# Substitutions in a minibinder against a Ger(X)C family germination protein

The target is a germination protein of the Ger(X)C family from Robinsoniella.

Target sequence: MAIMLCLSGCTKRELEDRYFPLAVEVHKEEEGYRIEYALPNMGEETGQKKGGEEESEQEEKDTKEESAVGKTIEEAAKAYAAYVDKYIDSGHTKAIILGPEMLEDANTRKEMLTYFESHTSFARSISVFVYDDEGEESLVTKTASSIDSLGTYLQDLIKNNPDKKGVGTTLGDLLNFWHNNEEEVTIPQVHLKKDKPVVDGEVVFISSP

Starting binder sequence: SITELLPRTWEDPPEDTEDYYEVLFFLYNGEKIRLFETEDGEYYAEYRGRKYKIDKSPDEMVELLIEARQ

Modelled complex:
């Protein structure tokens, strides 16, 4: 058995070249989808530039914004991974954040649910939230400097809001609603109040009679 | 229909009133209703760009909307 030869070199480099997001955020764009990830140490990108090259800072920002969008969610995810030059390992994801536009039409819902169902690293137990960015920055971006782990924070919101409808709704619940033609599913809505995510609403989704 | 559950005339909330709690209600066909409570404890529904002052809470309206889709 030659298994031992495969473990020594590639495994070490692959682990060093990976990001392990705890939350993923998806919004519909006019010409596709934007995907963003809440990564540990998001603030390390604010680090000092060696050599003081201001041109590189503007190029990085513009390129990063463009590489996060794709015609499908799969293409957006690949564009993001290619831009940051990392493998995105979604196996530790604790929260999925959806723009409300992701729920407005049947084709968009099908694209989204097909994507998450087909990528088995996304556990069915992952909690789902809605965040309306109102044409501004994503929740991931707005909290990057103030919250150490957005995915963990959102998971804790579930424990702290037991009386709110939809709190604790999972990816598995959405998939069951979709596949079993269940009557209704409710998802918690999050907004920023004084720069803190709070559960202050819900989204109710009704199946065809 | 949805319009049968709303008042016949629209009414905006008072100026500078903030929303306290919001329910977005989506039908399978993409039609949506925004149900909200203002910080003053008043209830409103927003549908097709118009706001209506209502006398039922968001939870009560959700129940009526589910029943009405049949």
């Amino acid at each position: 058995m030659a298994i031992m030869l495969c473990l020594s070199g590639c495994t070490k480099r692959e682990l060093e070249d990976r990001y392990f997001p705890l939350a993923v955020e998806v919004h519909k764009e006019e010409e596709g989808y934007r995907i963003e990830y809440a990564l540990p140490n998001m603030g390390e990108e604010t680090g000092q530039k060696k050599g003081g090259e201001e041109e590189s800072e503007q190029e990085e920002k513009d390129t990063k914004e463009e590489s996060a969008v794709g015609k499908t969610i799969e293409e957006a995810a690949k564009a993001y991974a290619a831009y940051v030059d990392k493998y995105i390992d979604s196996g530790h994801t604790k929260a999925i954040i959806l723009g409300p536009e992701m729920l407005e039409d049947a084709n968009t819902r099908k694209e989204m649910l097909t994507y998450f169902e087909s990528h088995t690293s996304f556990a069915r137990s992952i909690s789902v939230f809605v965040y309306d960015d109102e044409g501004e920055e994503s929740l991931v971006t707005k909290t990057a400097s103030s919250i150490d782990s957005l995915g963990t924070y959102l998971q804790d919101l579930i424990k702290n809001n037991p009386d709110k409808k939809g709190v604790g709704t999972t990816l598995g619940d959405l998939l069951n609603f979709w596949h079993n033609n269940e009557e209704e599913v409710t998802i918690p809505q999050v907004h920023l109040k004084k720069d803190k995510p709070v559960v202050d609403g819900e989204v109710v989704f009704i199946s065809s009679p | 229909s949805i319009t049968e559950l709303l008042p016949r005339t629209w009414e905006d909330p008072p100026e500078d009133t903030e929303d306290y709690y919001e329910v977005l209600f989506f039908l399978y066909n993409g039609e949506k209703i925004r149900l909200f409570e203002t910080e003053d404890g008043e209830y409103y529904a927003e549908y097709r760009g118009r706001k209506y002052k209502i006398d039922k809470s968001p939870d009560e309206m959700v129940e009526l909307l589910i029943e009405a889709r049949q």

All structures here are computer models, and all effects on binding are predicted from them rather than measured.

## 1. Phe26Tyr

The Phe26Tyr variant is predicted to bind about as well as the starting design, which serves as the first template. Binder Phe26, on the first strand, rests against target Pro100, Leu103, Glu104, Val203 and Phe205. Tyrosine gives up the first two contacts but hydrogen-bonds to Glu104, apparently an even exchange. The template is unchanged.

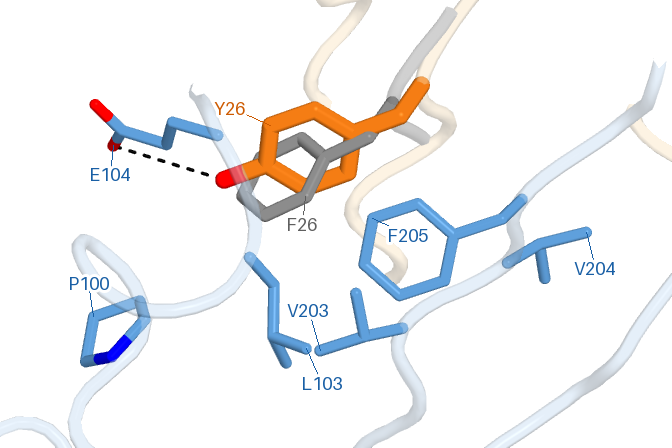
Phe26Tyr, with the old side chain gray, the new one orange and target residues, including Pro100, Leu103 and Glu104, blue. Throughout, dashed lines are the polar contacts of just the one model drawn; the text follows the consensus of the predictions, so the two can differ.

## 2. Phe25Asn

Following Phe25Asn, predicted affinity decreases sharply relative to the template. Binder Phe25 lies against target Val204 and Ile206. With asparagine the binder shifts: residue 25 pairs its backbone with target Glu202 and Val204, while binder Tyr21 loses its contacts with target Asp200, Gly201 and Glu202. A nonpolar residue here may help keep the paired strands aligned. Phe25 stays.

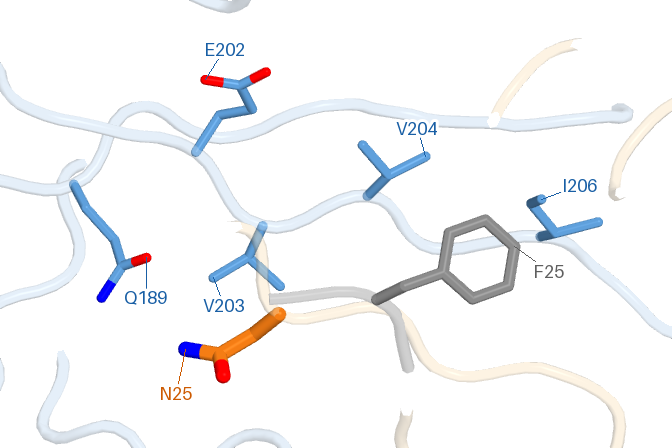
Phe25Asn beside target Glu202, Val203, Val204 and Ile206.

## 3. Leu27Arg/Arg69His

The Leu27Arg/Arg69His variant is expected to lose much of the template's affinity. In the template, binder Leu27 grazes target Ile206, and binder Arg69 leans on target Ile206 and Pro209. The candidate cannot be placed reliably on the target, so no new contacts explain the loss, and neither substitution can be blamed alone. Both are dropped.

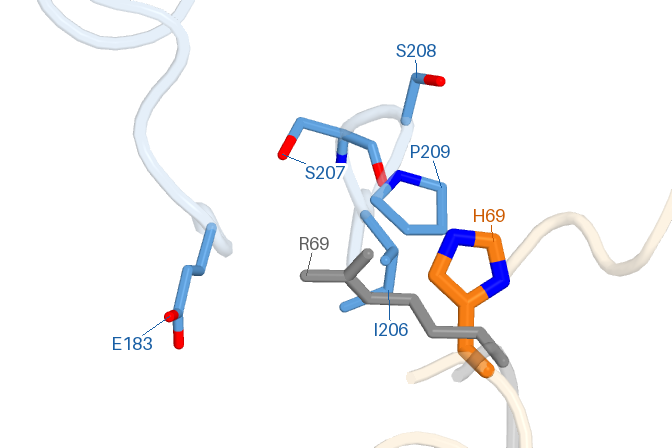
Arg69His, with the variant overlaid on the template's pose, near target Ile206 and Pro209.

## 4. Arg69Gly

The Arg69Gly variant is modelled as a weaker binder than the template. Glycine removes the side chain that reaches from the binder's helix to target Ile206 and Pro209, and the hydrogen bond from binder Tyr21 to target Glu202 also disappears. Lost packing is a likely cause, perhaps compounded by glycine's tendency to destabilize helices. Arg69 is retained.

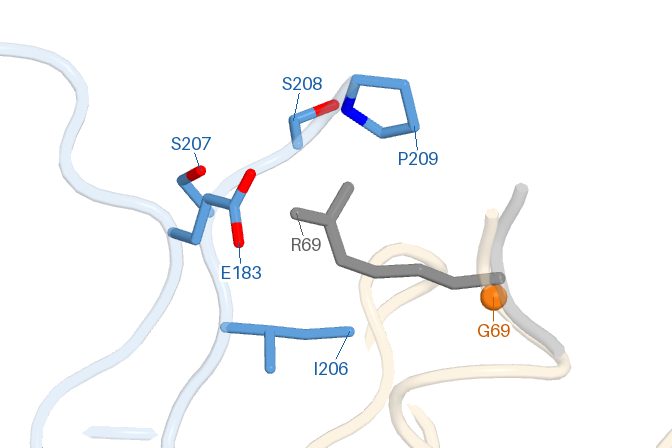
Arg69Gly with target Glu183, Ile206 and Pro209.

## 5. Tyr28Asp/Arg69Gln

Following Tyr28Asp/Arg69Gln, computed affinity increases over the template. Binder Tyr28, in a loop, makes a backbone hydrogen bond to target Ile206 and covers target Ser207 through Pro209, whereas aspartate only brushes this segment. Binder Gln69 keeps the contact with target Ile206 but not Pro209, and binder Ile66 gains one with target Glu183.

These mostly reduced contacts do not explain the gain, which cannot be assigned to either substitution alone. The candidate becomes the template.

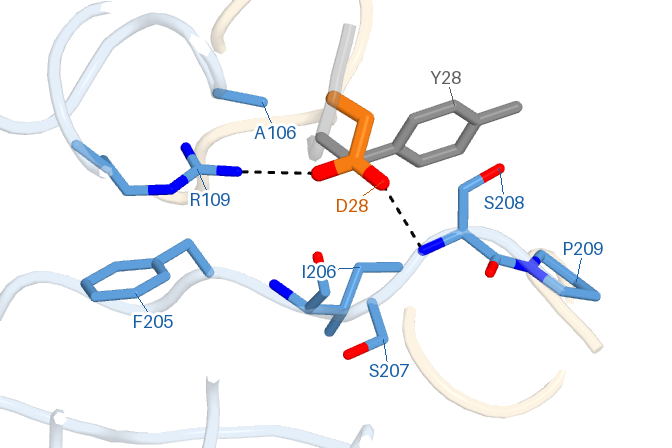
Tyr28Asp beside target Ile206, Ser207, Ser208 and Pro209.

## 6. Phe26Asn/Ile66Tyr

The Phe26Asn/Ile66Tyr variant is predicted to lose a great deal of affinity. Binder Asn26 hydrogen-bonds to the backbone of target Val204, but of phenylalanine's packing partners it retains only target Phe205. Binder residue 66 moves from target Glu183 and Glu184 to Ile206, and binder Gln70 loses its hydrogen bond to Glu183. Uncovering the largely nonpolar patch beneath position 26 is a plausible cause, although the substitutions are not separated. Neither is kept.

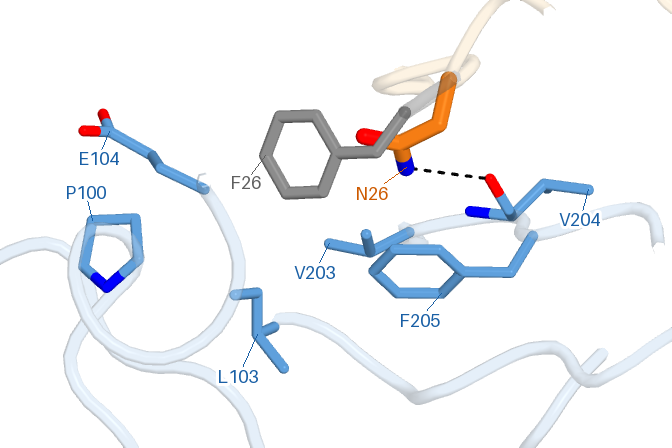
Phe26Asn among target Pro100, Leu103, Glu104, Val203 and Phe205.

## 7. Phe25Val

The Phe25Val variant is predicted to be a stronger binder than the template. Here binder Phe25 contacts target Val204, whereas valine meets target Ile206. Its binder neighbours also engage Ile206: Phe26 and Asp28 through backbone hydrogen bonds, and Leu27 through packing. Unlike the asparagine tried earlier, valine is nonpolar and favors β-strands, and its compact shape may let the strands pair more closely. Val25 enters the template.

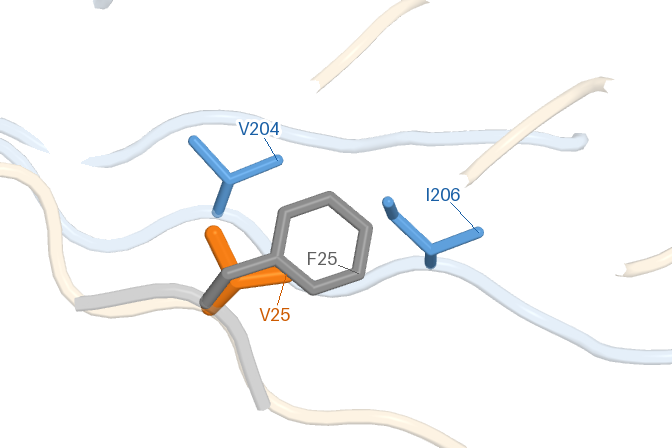
Phe25Val opposite target Val204 and Ile206.

## 8. Asp12Glu

Following Asp12Glu, predicted affinity is maintained at about the template's level. Neither residue makes a lasting target contact from this binder loop, and the charge is conserved, so little effect is unsurprising. Asp12 stays.

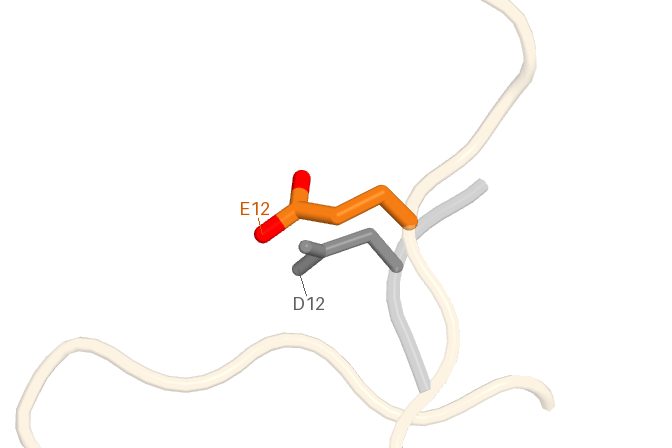
Asp12Glu, with no target residue near enough to draw.

## 9. Asp19Val

The Asp19Val variant is expected to gain affinity for the target. Binder Asp19, in the loop before the first strand, has no stable target contact, while the backbone of Val19 hydrogen-bonds to target Lys193. Since valine's side chain cannot form that bond, it may act indirectly by changing the loop's conformation. The substitution is carried forward.

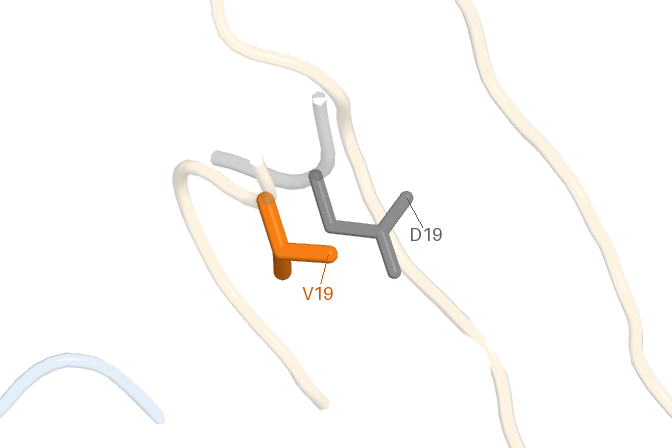
Asp19Val, with no target residue within drawing range.

## 10. Asp28Glu

The Asp28Glu variant is essentially no different from the template in modelled binding. Both binder residues hydrogen-bond to the backbone of target Ile206 and Ser208 and lie against target Ser207 and Ser208. The longer glutamate also reaches target Phe205, and binder Tyr21 picks up target Lys164, without evident benefit. The template keeps Asp28.

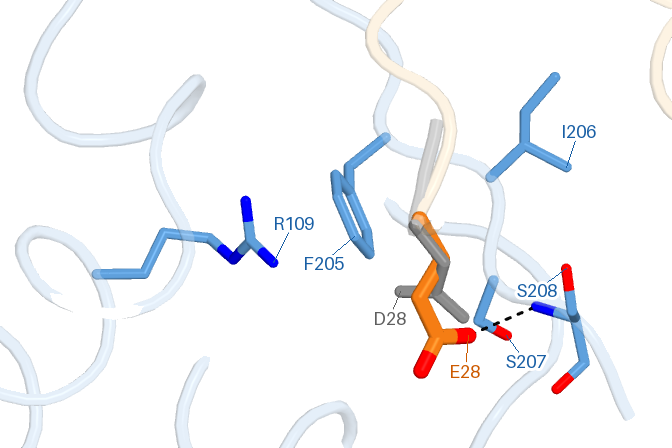
Asp28Glu alongside target Phe205, Ile206, Ser207 and Ser208.

## 11. Tyr21Val

Following Tyr21Val, computed affinity decreases relative to the template. Binder Tyr21 stretches from the first strand across target Asp200, Gly201 and Glu202 and hydrogen-bonds to the last. Valine merely grazes Asp200. Although it suits a strand, it probably lacks the reach and hydroxyl group that this position uses. Tyr21 remains.

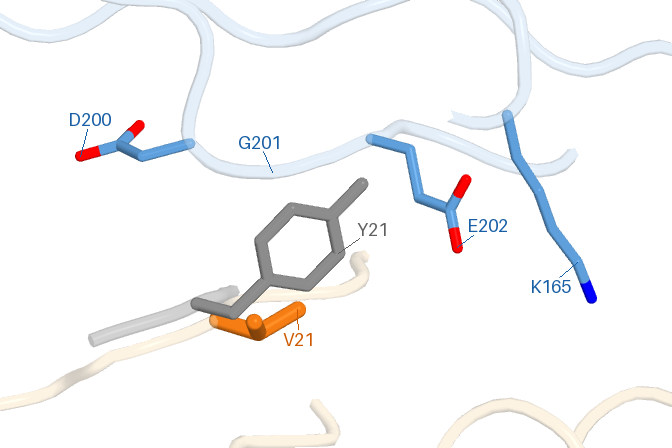
Tyr21Val beside target Asp200, Gly201 and Glu202.

## 12. Phe26Tyr/Asp28Glu

The Phe26Tyr/Asp28Glu variant is expected to keep roughly the affinity of the template. Binder Tyr26 reproduces phenylalanine's contacts, while binder Glu28 preserves aspartate's hydrogen bonds and trades packing against target Ser208 for Phe205. The unchanged backbone pairing may explain why the combination matters so little. It is not adopted.

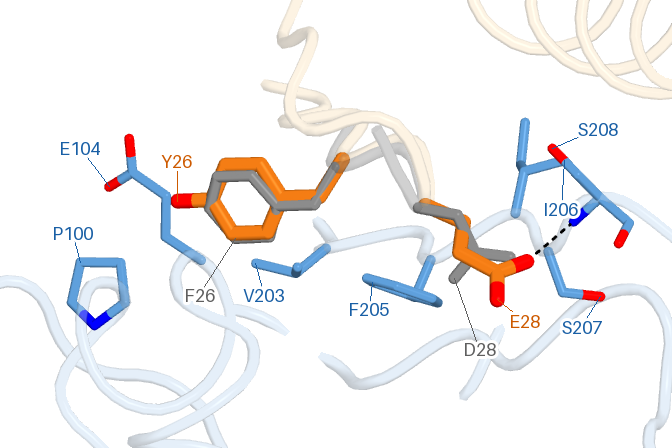
Phe26Tyr/Asp28Glu with target Glu104, Phe205, Ile206 and Ser208.

## 13. Val23Tyr

The Val23Tyr variant is predicted to bind much as the template does. Either side chain rests against target Glu202 from the binder's first strand. The larger ring finds no additional partner, suggesting that there is room here but little to gain. Val23 is retained.

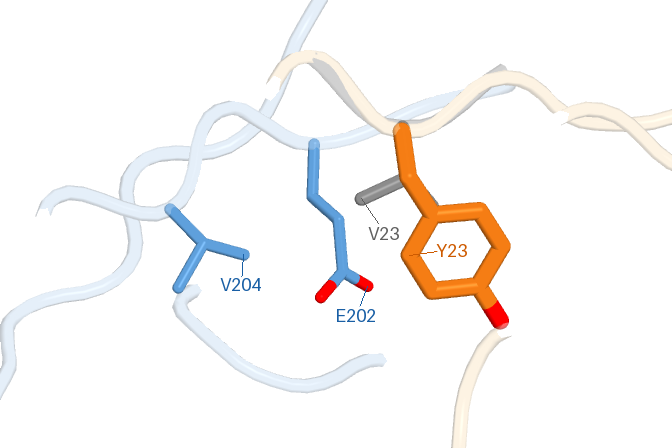
Val23Tyr near target Glu202 and Val204.

## 14. Phe26Tyr

Following Phe26Tyr alone on the current template, predicted affinity is largely maintained. Both rings contact target Leu103, Glu104, Val203 and Phe205, and the backbone bonds to target Val204 and Ile206 persist. As in candidates 1 and 12, the hydroxyl appears tolerated but unnecessary. Phe26 stays.

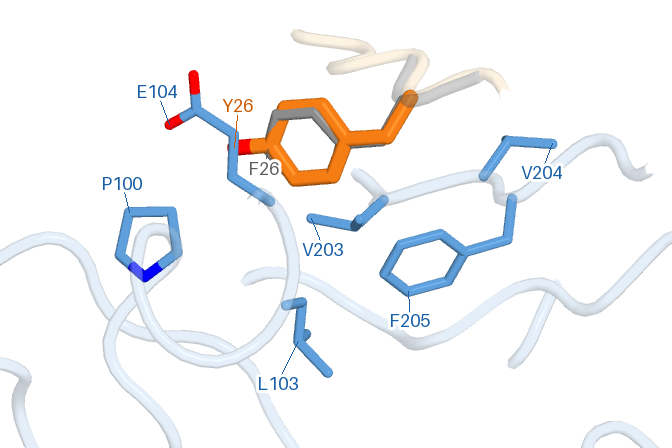
Phe26Tyr among target Leu103, Glu104, Val203 and Phe205.

## 15. Glu22His/Phe26Leu

The Glu22His/Phe26Leu variant is expected to retain about the template's affinity. On the binder's first strand, His22 replaces glutamate's hydrogen bond to target Gln189 with packing against target His191 and Asp200, and Leu26 keeps phenylalanine's partners. Binder Arg34 gains a salt bridge to target Asp132. Position 26 may need nonpolar bulk more than aromaticity, though the two substitutions could offset each other. The template stands.

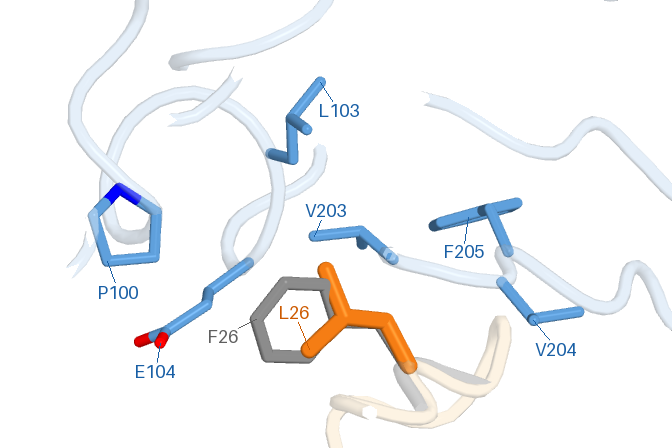
Phe26Leu facing target Leu103, Glu104, Val203 and Phe205.

## 16. Glu22Lys

The Glu22Lys variant is comparable to the template in computed binding. Binder Lys22 loses the hydrogen bond to target Gln189 and touches target His191, while binder Arg34 again pairs with target Asp132. The backbone bonds to target Asp200 and Glu202 survive with glutamate, histidine or lysine, and probably matter more than side-chain charge. Glu22 is kept.

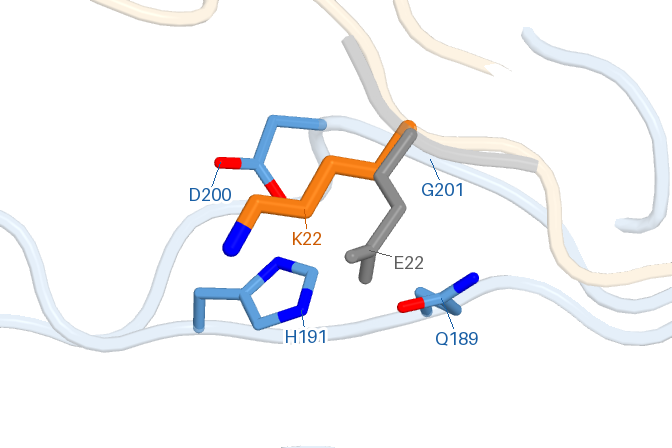
Glu22Lys near target Gln189, His191 and Asp200.

## 17. Glu39Ile

Following Glu39Ile, modelled affinity stays close to the template's. Binder Glu39, in a loop, makes only a glancing contact with target Lys193, and isoleucine makes no persistent one. The position seems peripheral, and Glu39 remains.

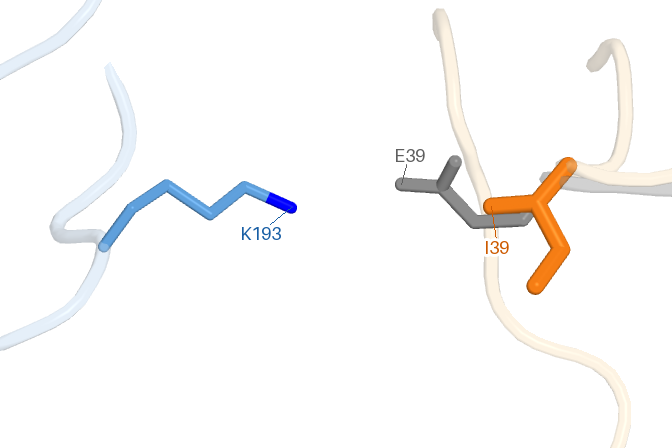
Glu39Ile with target Lys193.

## 18. Tyr21Asp

The Tyr21Asp variant is predicted to lose affinity for the target. Binder Asp21 forfeits tyrosine's packing and hydrogen bond and places a negative charge near target Asp200. Binder Glu22 also loses its backbone bond to Asp200. Repulsion may contribute, but the earlier loss with uncharged valine points to the missing tyrosine contacts as a shared cause. Tyr21 stays.

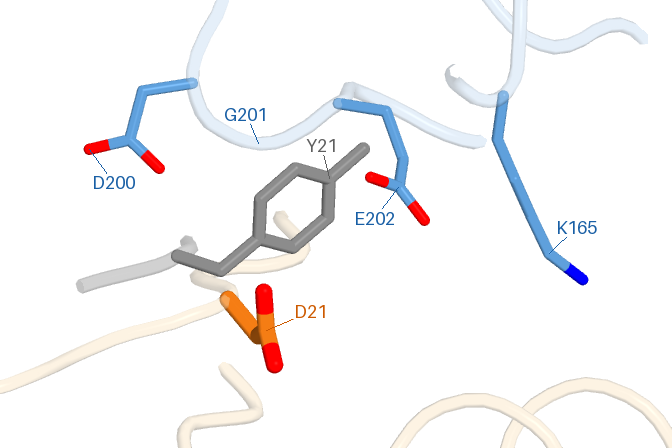
Tyr21Asp beside target Lys165, Asp200, Gly201 and Glu202.

## The final design and the target's preferences

The best design overall is candidate 9, which carries Asp19Val/Phe25Val/Tyr28Asp/Arg69Gln. It is predicted to bind far better than the starting design, and its interface is modelled with confidence.

Final binder sequence: SITELLPRTWEDPPEDTEVYYEVLVFLDNGEKIRLFETEDGEYYAEYRGRKYKIDKSPDEMVELLIEAQQ

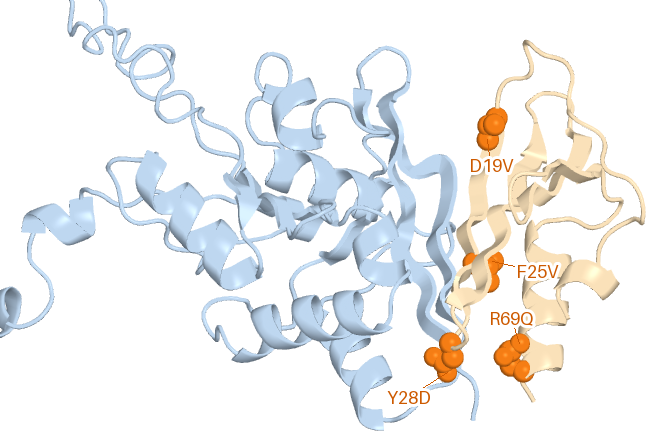
The final complex, with the target pale blue, the binder pale orange and the side chains of Asp19Val/Phe25Val/Tyr28Asp/Arg69Gln as orange spheres.

The predictions favor a binder that pairs with the target strand from Asp200 to Ile206, using the backbone of binder positions 22, 24, 26 and 28. Along this stretch, they favor tyrosine at 21, a compact nonpolar valine at 25, and a sizeable hydrophobic residue at 26 against target Leu103, Glu104, Val203 and Phe205. Phenylalanine and tyrosine both serve at 26, and leucine may too. Valine is preferred to aspartate at binder position 19, either acidic residue suits 28, and 22 and 23 tolerate the alternatives tried.

In the final model, the binder's helix adds support, with Val62 against target Val204, and Ile66 and Gln69 against target Ile206. Binder Lys32 and Asp59 form salt bridges to target Glu104 and Lys165, respectively.

The predictions argue against short side chains at binder position 21, asparagine at 25 and glycine at 69. They also strongly disfavor Leu27Arg/Arg69His and Phe26Asn/Ile66Tyr, each judged only as a pair.